# Designing a nanobody against a glutaredoxin family protein

The target, a glutaredoxin family protein: MPNITLTLIGKPSCHLCDDARLVVNDVVAQLHSADSPAIDPGVSRLIVRELSIETDRALFDEYWEQIPVLLINGKVHNFWRIDPVRLTNSLKELL

The starting nanobody, numbered sequentially like the target: QVQLQESGGGLVQAGGSLRVSCAASGRTLRRYTMAWFRQAPGKEREFLAAMDSDGNADYGDSVRGRFTISRDYAKNSVDLQLDGLRPEDTAVYYCAARLPVYEGYLEHYFDYWGQGTQVTVSS

Predicted complex (target, then binder):
């Protein structure tokens, strides 16, 4: 089974980016809750990472007015604000 | 739920060694990545070391070669051996746990944190 990669693109000192991080982390934590029968943390196919437009010229050129950007497997899921219910549903369909 | 408690901090002379330990209670964190951070007054928390569920270790550049992380999965504990200590290593040392899904050691990836243990290195 291929991995499902969440990539959050943002920058330091960015309020919307901070809000997006909280949403992503909350959704990921809920999916891996010890009380959840759906996903075992030790065998999850999910990979979560962050990238910054301040350290990557190509990301700056593409996204600088649109951050934060959340990608799922390289495809844009959301710009600016992330709906936790929509993200959860998208991930459950892929897992 | 999960509680992390650090111990083993104290005062040590420059060039000396110290071992800090972290015990987890409430449930096993065997499948989590366990990590150590530190924070000096007026500075942001700094990543030091992590060990995943498979025993793979990773280290921050400032401590690579001087600090050694180890885990005892049966005791649900993680230790950090601090060698070659310098006055700039003076800080509160924190144990933390994060899900294995994250790449990297950004502070906000970690769900569980200990209260910290003070390490003070004198000249």
């Amino acid at each position: 089974m291929p991995n499902i990669t969440l990539t959050l693109i943002g920058k330091p000192s960015c309020h919307l980016c901070d809000d997006a991080r909280l949403v992503v982390n909350d959704v990921v934590a809920q999916l891996h809750s010890a009380d959840s029968p759906a996903i075992d943390p030790g065998v999850s196919r999910l990979i979560v990472r962050e990238l910054s437009i301040e350290t990557d010229r190509a990301l700056f050129d593409e996204y600088w007015e649109q951050i934060p950007v959340l990608l799922i497997n390289g495809k844009v899921h959301n710009f600016w604000r992330i709906d936790p219910v929509r993200l959860t549903n998208s991930l459950k369909e892929l897992l | 739920q999960v509680q992390l408690q650090e111990s083993g901090g104290g005062l040590v002379q420059a060039g000396g060694s110290l071992r800090v330990s972290c015990a987890a209670s409430g449930r096993t964190l065997r499948r989590y990545t366990m990590a150590w951070f530190r924070q000096a007054p007026g500075k942001e928390r700094e990543f030091l070391a992590a060990m995943d569920s498979d025993g793979n270790a990773d280290y921050g550049d400032s401590v690579r070669g001087r600090f050694t992380i180890s885990r005892d999965y049966a005791k649900n504990s993680v230790d950090l051996q601090l060698d070659g200590l310098r006055p700039e290593d003076t800080a509160v040392y924190y144990c933390a746990a994060r899900l294995p899904v994250y790449e990297g050691y950004l502070e906000h990836y970690f769900d569980y944190w200990g209260q910290g243990t003070q390490v003070t290195v004198s000249s």

Every structure and binding effect described here is predicted by computation, not measured.

## P100→N

What happens when a proline in the nanobody's CDR3 loop becomes asparagine? Predicted binding is stronger, and this becomes the working design. P100 rests against target P41, whereas N100 has no lasting contact. Meanwhile, binder R31 gives up target G42 and its salt bridge to D40, and gains a hydrogen bond to the backbone of target H32. Removing the rigid proline may let the loops settle more favorably.

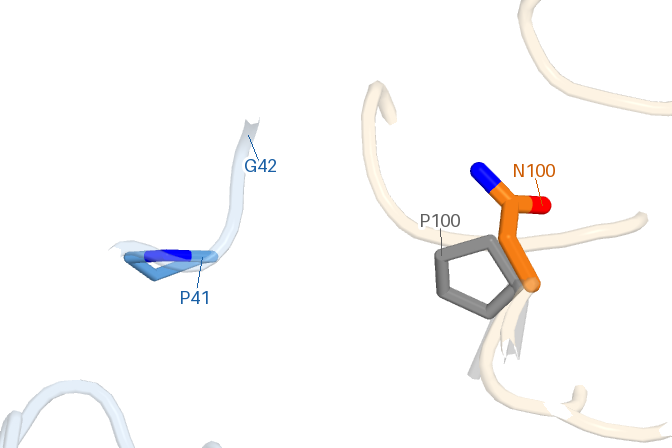
P100→N near target P41 and G42, with the old side chain gray, the new one orange and target residues blue. Dashes in these pictures mark polar contacts in a single prediction; the text goes by what most predictions agree on, which may be fewer bonds.

## R31→M

Can methionine stand in for this CDR1 arginine? The predicted effect is strongly negative. R31 hydrogen-bonds to the backbone of target H32 and leans on P41; with M31, the complex cannot be modelled reliably. Methionine is long and flexible too, but its side chain cannot donate a hydrogen bond, which may be the problem.

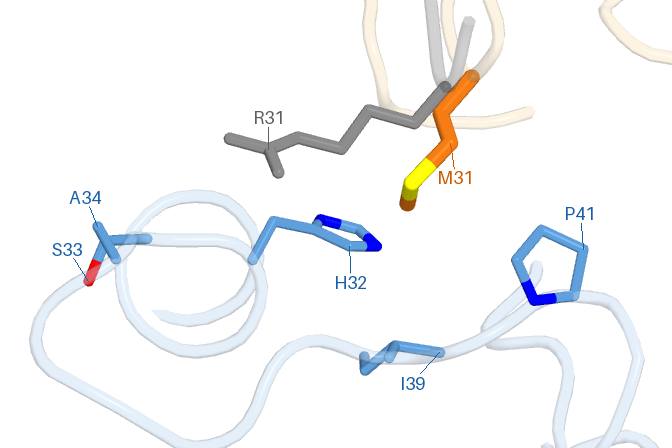
R31→M with target H32, A34 and P41.

## L106→I

Does it matter which isomer of leucine sits here in CDR3? Yes: the variant is expected to be a much weaker binder. L106 lies against target E50, while I106 leaves the binding arrangement uncertain. That contact hardly explains the loss, though isoleucine's branch next to the backbone could disturb the loop.

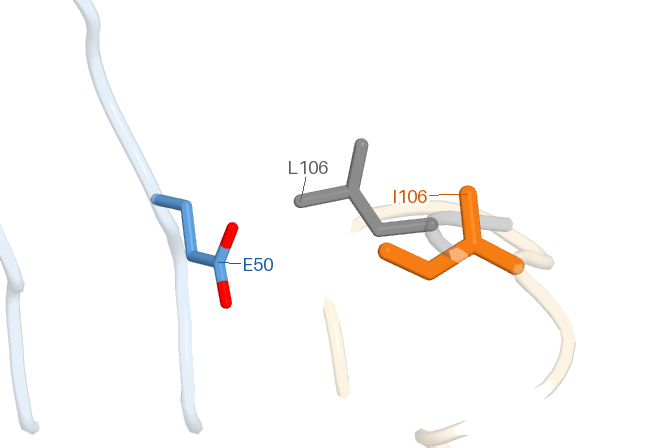
L106→I beside target E50.

## V101→A

What if CDR3's V101 is trimmed to alanine? Predicted binding is far weaker. The valine nestles among target H32, L46 and V48, and its backbone hydrogen-bonds to that of V48 on a target strand. The alanine variant finds no convincing fit, probably because a methyl group fills too little of this largely nonpolar space.

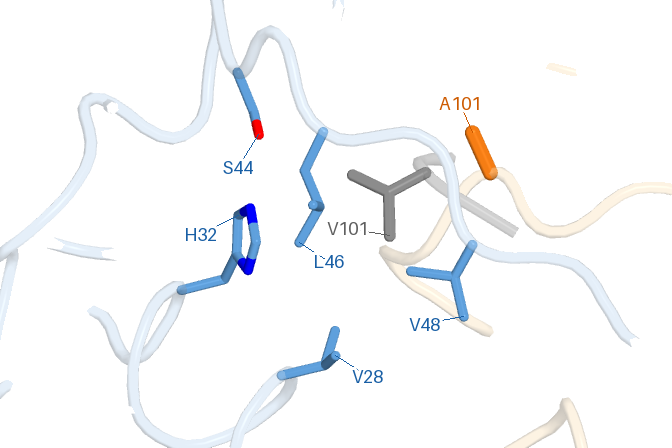
V101→A laid onto the earlier design's pose, with target H32, L46 and V48.

## L99→P

How does a proline fare at CDR3 position 99? Its predicted effect is heavily negative. L99 covers V28 and H32 on the target's helix, and with P99 the nanobody cannot be placed with confidence. Proline has less reach and restricts the backbone; either could be responsible.

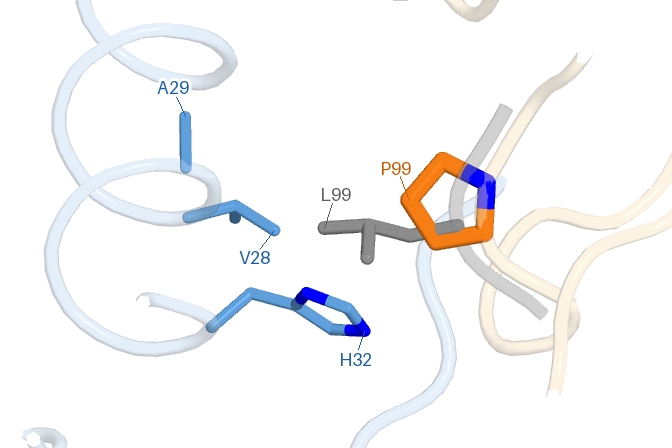
L99→P near target V28, A29 and H32.

## E103→V

Would valine, a residue common in strands, suit CDR3 position 103? This variant is expected to bind much more weakly. E103 lies along target I47 and R49 and makes a backbone hydrogen bond with V48. No dependable complex emerges for V103. Valine could in principle keep the backbone bond, so the loss may reflect glutamate's length and its negative charge near the target's arginine.

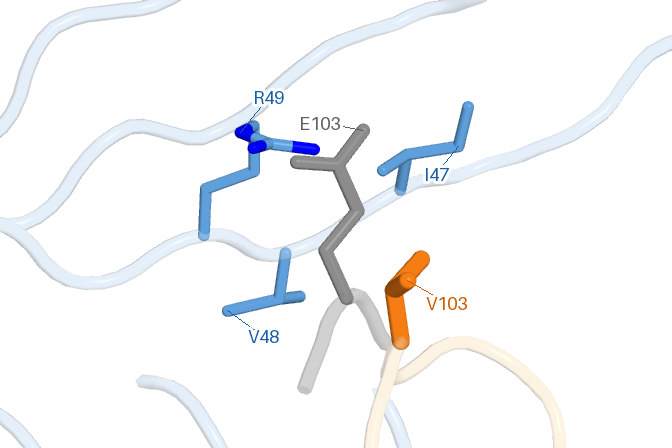
E103→V with target I47, V48 and R49.

## Y102→Q

Can glutamine do the work of this CDR3 tyrosine? Predicted binding becomes much weaker. Y102 hydrogen-bonds to target N25 and presses against V28 and V48, spanning helix and strand. With Q102, the way the proteins meet is unresolved. Glutamine can form hydrogen bonds, but presumably cannot replace a broad ring against the target's valines.

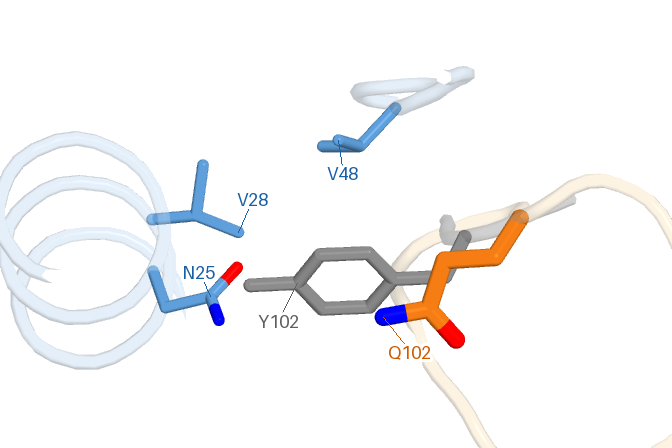
Y102→Q among target N25, V28 and V48.

## R31→L

Back in CDR1, what does leucine do at position 31? The predicted effect is negative, and large. Where R31 touches target P41 and bonds to the H32 backbone, L31 yields no trustworthy binding geometry. Together with methionine, this suggests that a hydrophobic chain cannot replace arginine's charged, hydrogen-bonding tip.

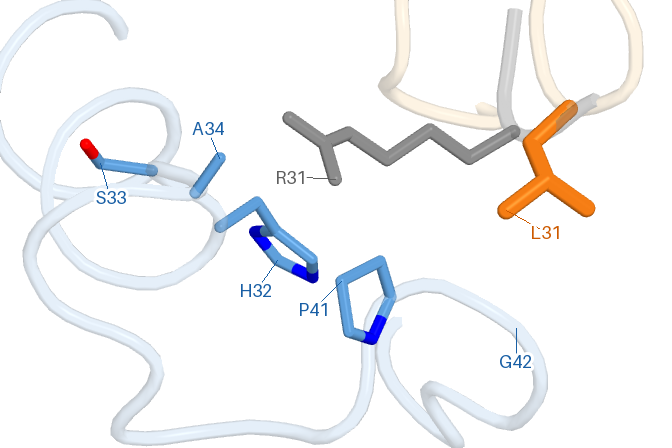
R31→L laid onto the earlier design's pose, with target H32, A34 and P41.

## L106→Y

Is there room for tyrosine at CDR3 position 106? Predicted binding is about the same, and the working design keeps its leucine. Y106 only grazes target E50, which L106 sits against, so that contact seems to matter little. Leucine and tyrosine both lack isoleucine's branch beside the backbone, consistent with loop shape being the constraint.

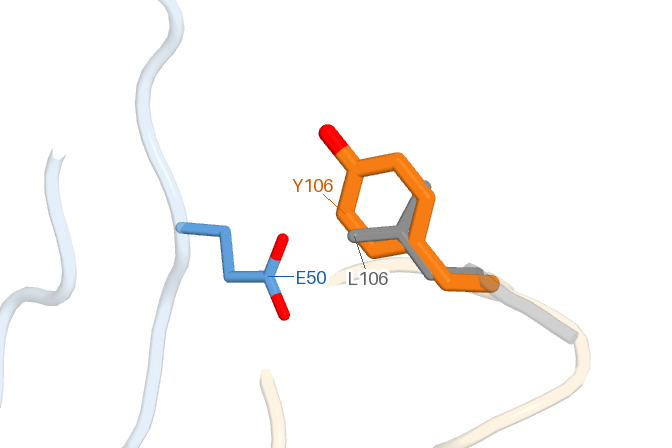
L106→Y beside target E50.

## L99→H

What about histidine at position 99? The result is expected to be a far weaker binder. Leucine's contacts with target V28 and H32 give way to a complex too uncertain to interpret. Histidine is flat and polar, proline short and rigid, so both results suggest that this patch prefers a flexible, nonpolar side chain.

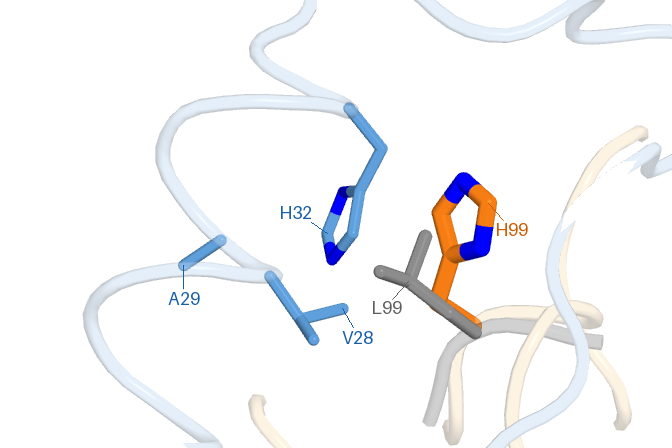
L99→H near target V28, A29 and H32.

## D111→P

Can the aspartate late in CDR3 become proline? The predicted effect is sharply negative. D111 hydrogen-bonds to target N25, while the P111 variant has no well-defined place on the target. This mutation both removes that bond and constrains the backbone, and by itself cannot tell us which matters.

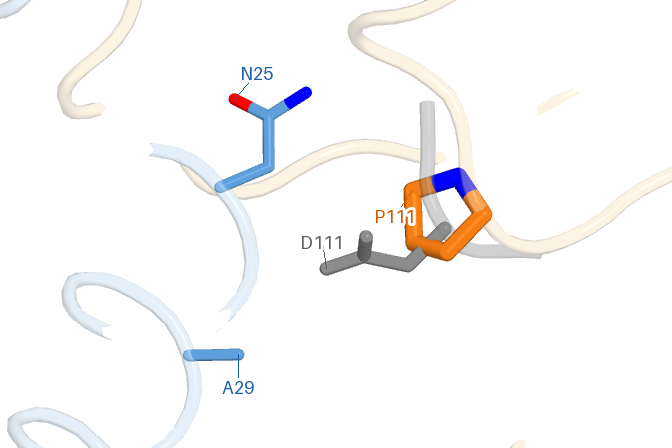
D111→P near target N25 and A29.

## Y109→N

Will a smaller polar residue serve for CDR3's Y109? Predicted binding is considerably weaker. The tyrosine hydrogen-bonds to the backbone of target E50, and with N109 no credible arrangement appears. Asparagine may be too short to reach the strand, or the ring may help support the loop.

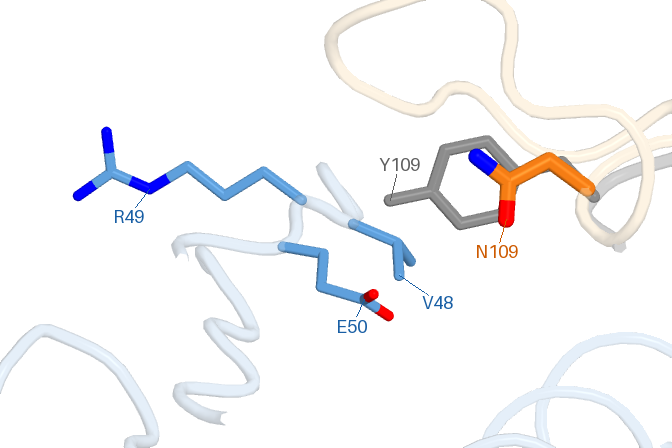
Y109→N laid onto the earlier design's pose, with target V48, R49 and E50.

## H108→K

What follows if CDR3's H108 becomes lysine? A much weaker binder is expected. H108 rests on target R21, hydrogen-bonds to E50, and uses its backbone to bond with N25. K108 leaves the complex poorly determined. Lysine might pair with the target's glutamate, but it lacks a ring and brings positive charge near R21, which could outweigh that attraction.

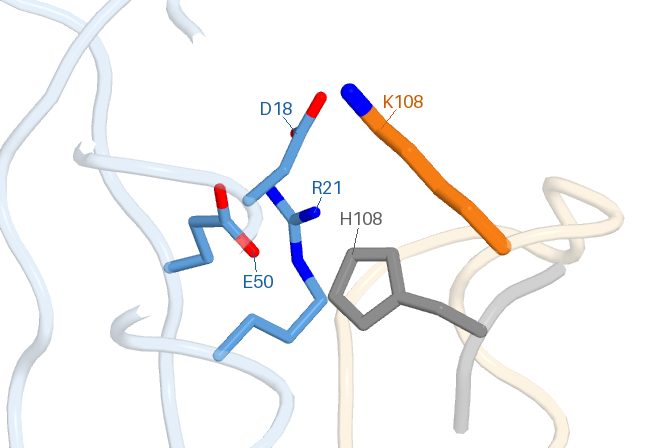
H108→K among target D18, R21 and E50.

## D111→S

How does serine do at position 111? The predicted effect is positive, and S111 joins N100 in the working design. The aspartate's hydrogen bond to target N25 disappears, and serine makes no persistent contact, so contacts do not explain the gain. The bond is evidently dispensable, which points to backbone restriction as the likelier trouble with proline.

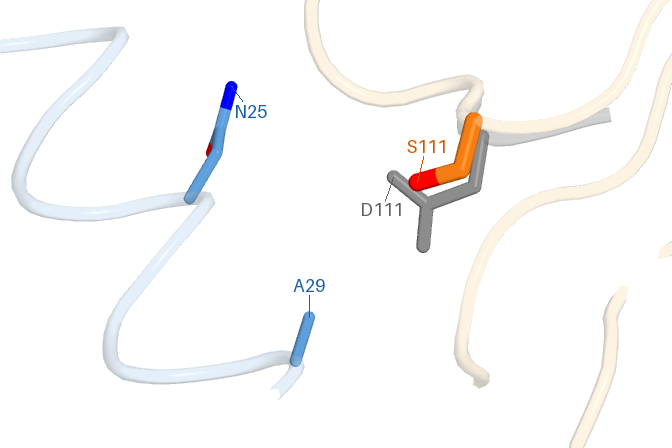
D111→S near target N25 and A29.

## H108→S

Does serine also suit position 108? Here predicted binding is far weaker. Histidine engages target R21, N25 and E50, but the serine variant cannot be positioned reliably. A small hydroxyl side chain probably neither covers R21 nor reaches E50. Like lysine, it has no ring.

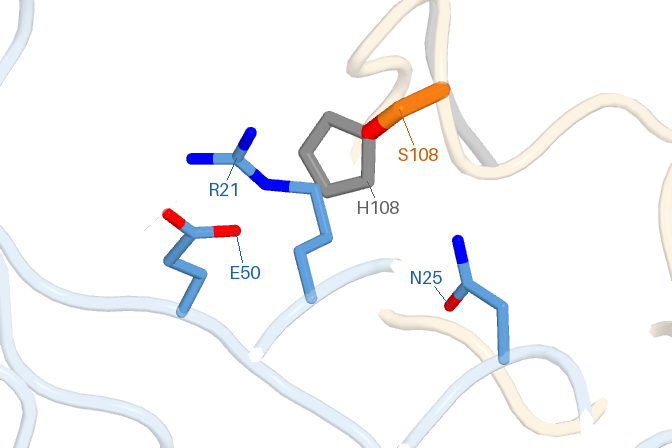
H108→S with target R21, N25 and E50.

## H108→W

And if position 108 takes tryptophan? This variant is expected to be a much stronger binder, and it becomes the working design. W108 keeps histidine's hydrogen bonds to target N25 and E50 and its contact with R21, while also fitting against L8, V24, N25 and E50. Tryptophan retains a ring NH and adds nonpolar surface, so it seems to fill the space between helix and sheet more fully. A need for such a ring would also account for lysine and serine.

The neighbors adjust as well. Binder E103 gains a salt bridge to target R49, and binder Y109 settles against the same arginine. Binder L99 loses touch with target V28, and binder Y102 sits less snugly against N25.

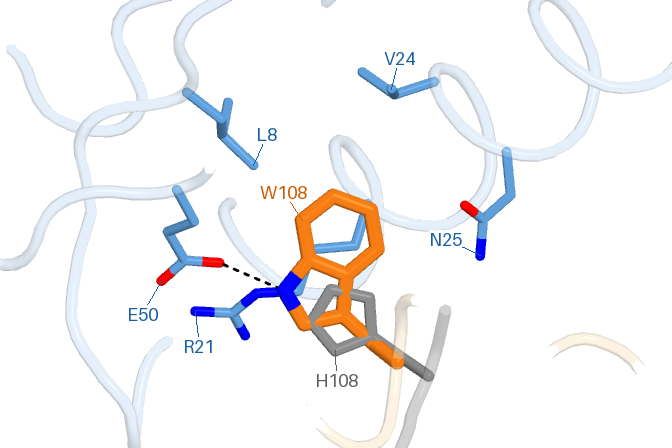
H108→W among target L8, R21, V24, N25 and E50.

## R27→L

What does leucine do in place of R27 in CDR1? Predicted binding is essentially unchanged, so the arginine stays. R27 merely brushes A34 in a target loop, and L27 has no consistent contact. Unlike binder R31, this arginine appears peripheral.

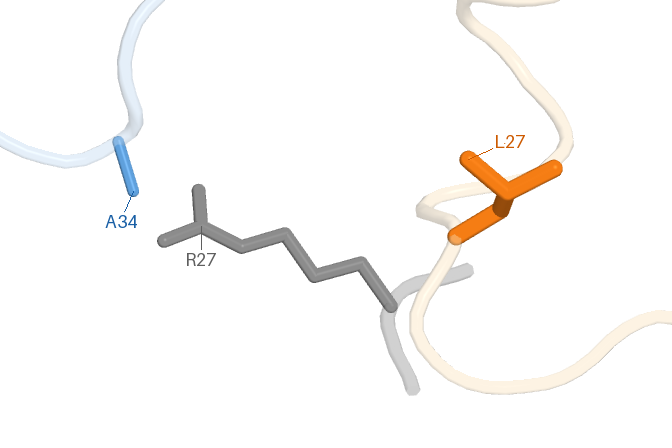
R27→L near target A34.

## V101→G

What if position 101 has no side chain at all? The predicted effect is strongly negative, and valine is retained. G101 keeps the backbone hydrogen bond to target V48 but loses the contacts with H32 and L46. A new salt bridge from binder R27 to target D35, and a contact between binder L99 and target A29, do not compensate. As with alanine, the likely cost is unfilled nonpolar space.

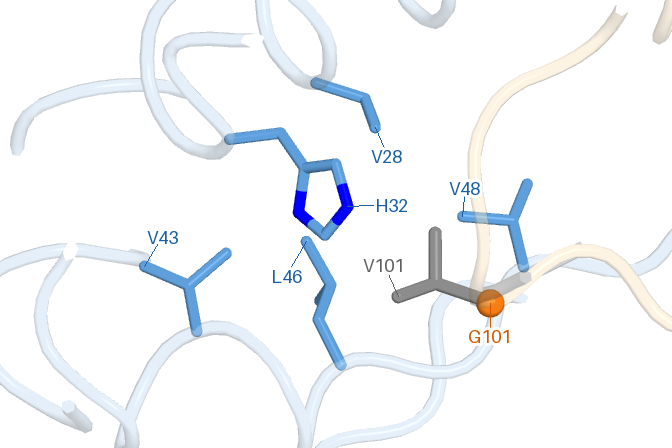
V101→G with target H32, L46 and V48.

## What this target wants

The best design from these steps carries P100→N/H108→W/D111→S. It is expected to be a much stronger binder than the starting nanobody, and its interface is modelled with confidence.

Its sequence: QVQLQESGGGLVQAGGSLRVSCAASGRTLRRYTMAWFRQAPGKEREFLAAMDSDGNADYGDSVRGRFTISRDYAKNSVDLQLDGLRPEDTAVYYCAARLNVYEGYLEWYFSYWGQGTQVTVSS

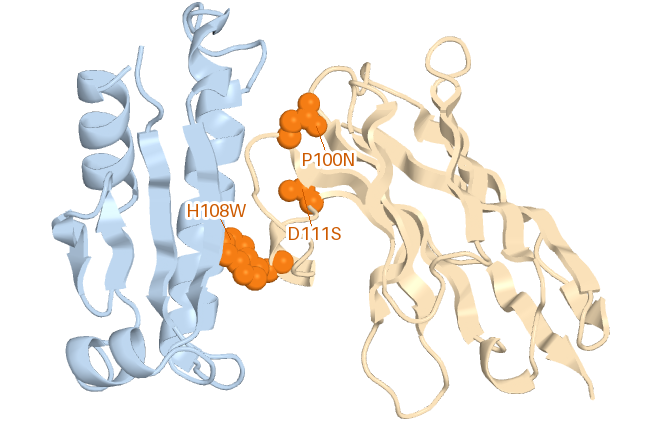
The whole final complex, with the target pale blue, the binder pale orange and side chains that differ from the start as orange spheres.

The predictions favor a CDR3 that pairs with the target's strand at V48, through the backbones of binder positions 101 and 103, while covering the adjacent helix. At 108 they favor a large aromatic side chain that can donate a hydrogen bond, with tryptophan reaching target L8, R21, V24 and E50. They favor nonpolar bulk from binder L99 and V101 around target H32 and L46, and an acidic binder E103 opposite target R49. Tyrosine is preferred at 102, against target N25, V28 and V48, and at 109, by target R49 and the E50 backbone. In CDR1, arginine at 31 supplies a hydrogen bond to the target's H32 backbone.

Asparagine at binder position 100 and serine at 111 are favored even without stable target contacts, and there is some freedom at 27 and 106. The predictions argue against shrinking 101, removing the rings at 102, 108 or 109, placing hydrophobic residues at 31 or valine at 103, and using histidine at 99, isoleucine at 106, or proline at 99 or 111.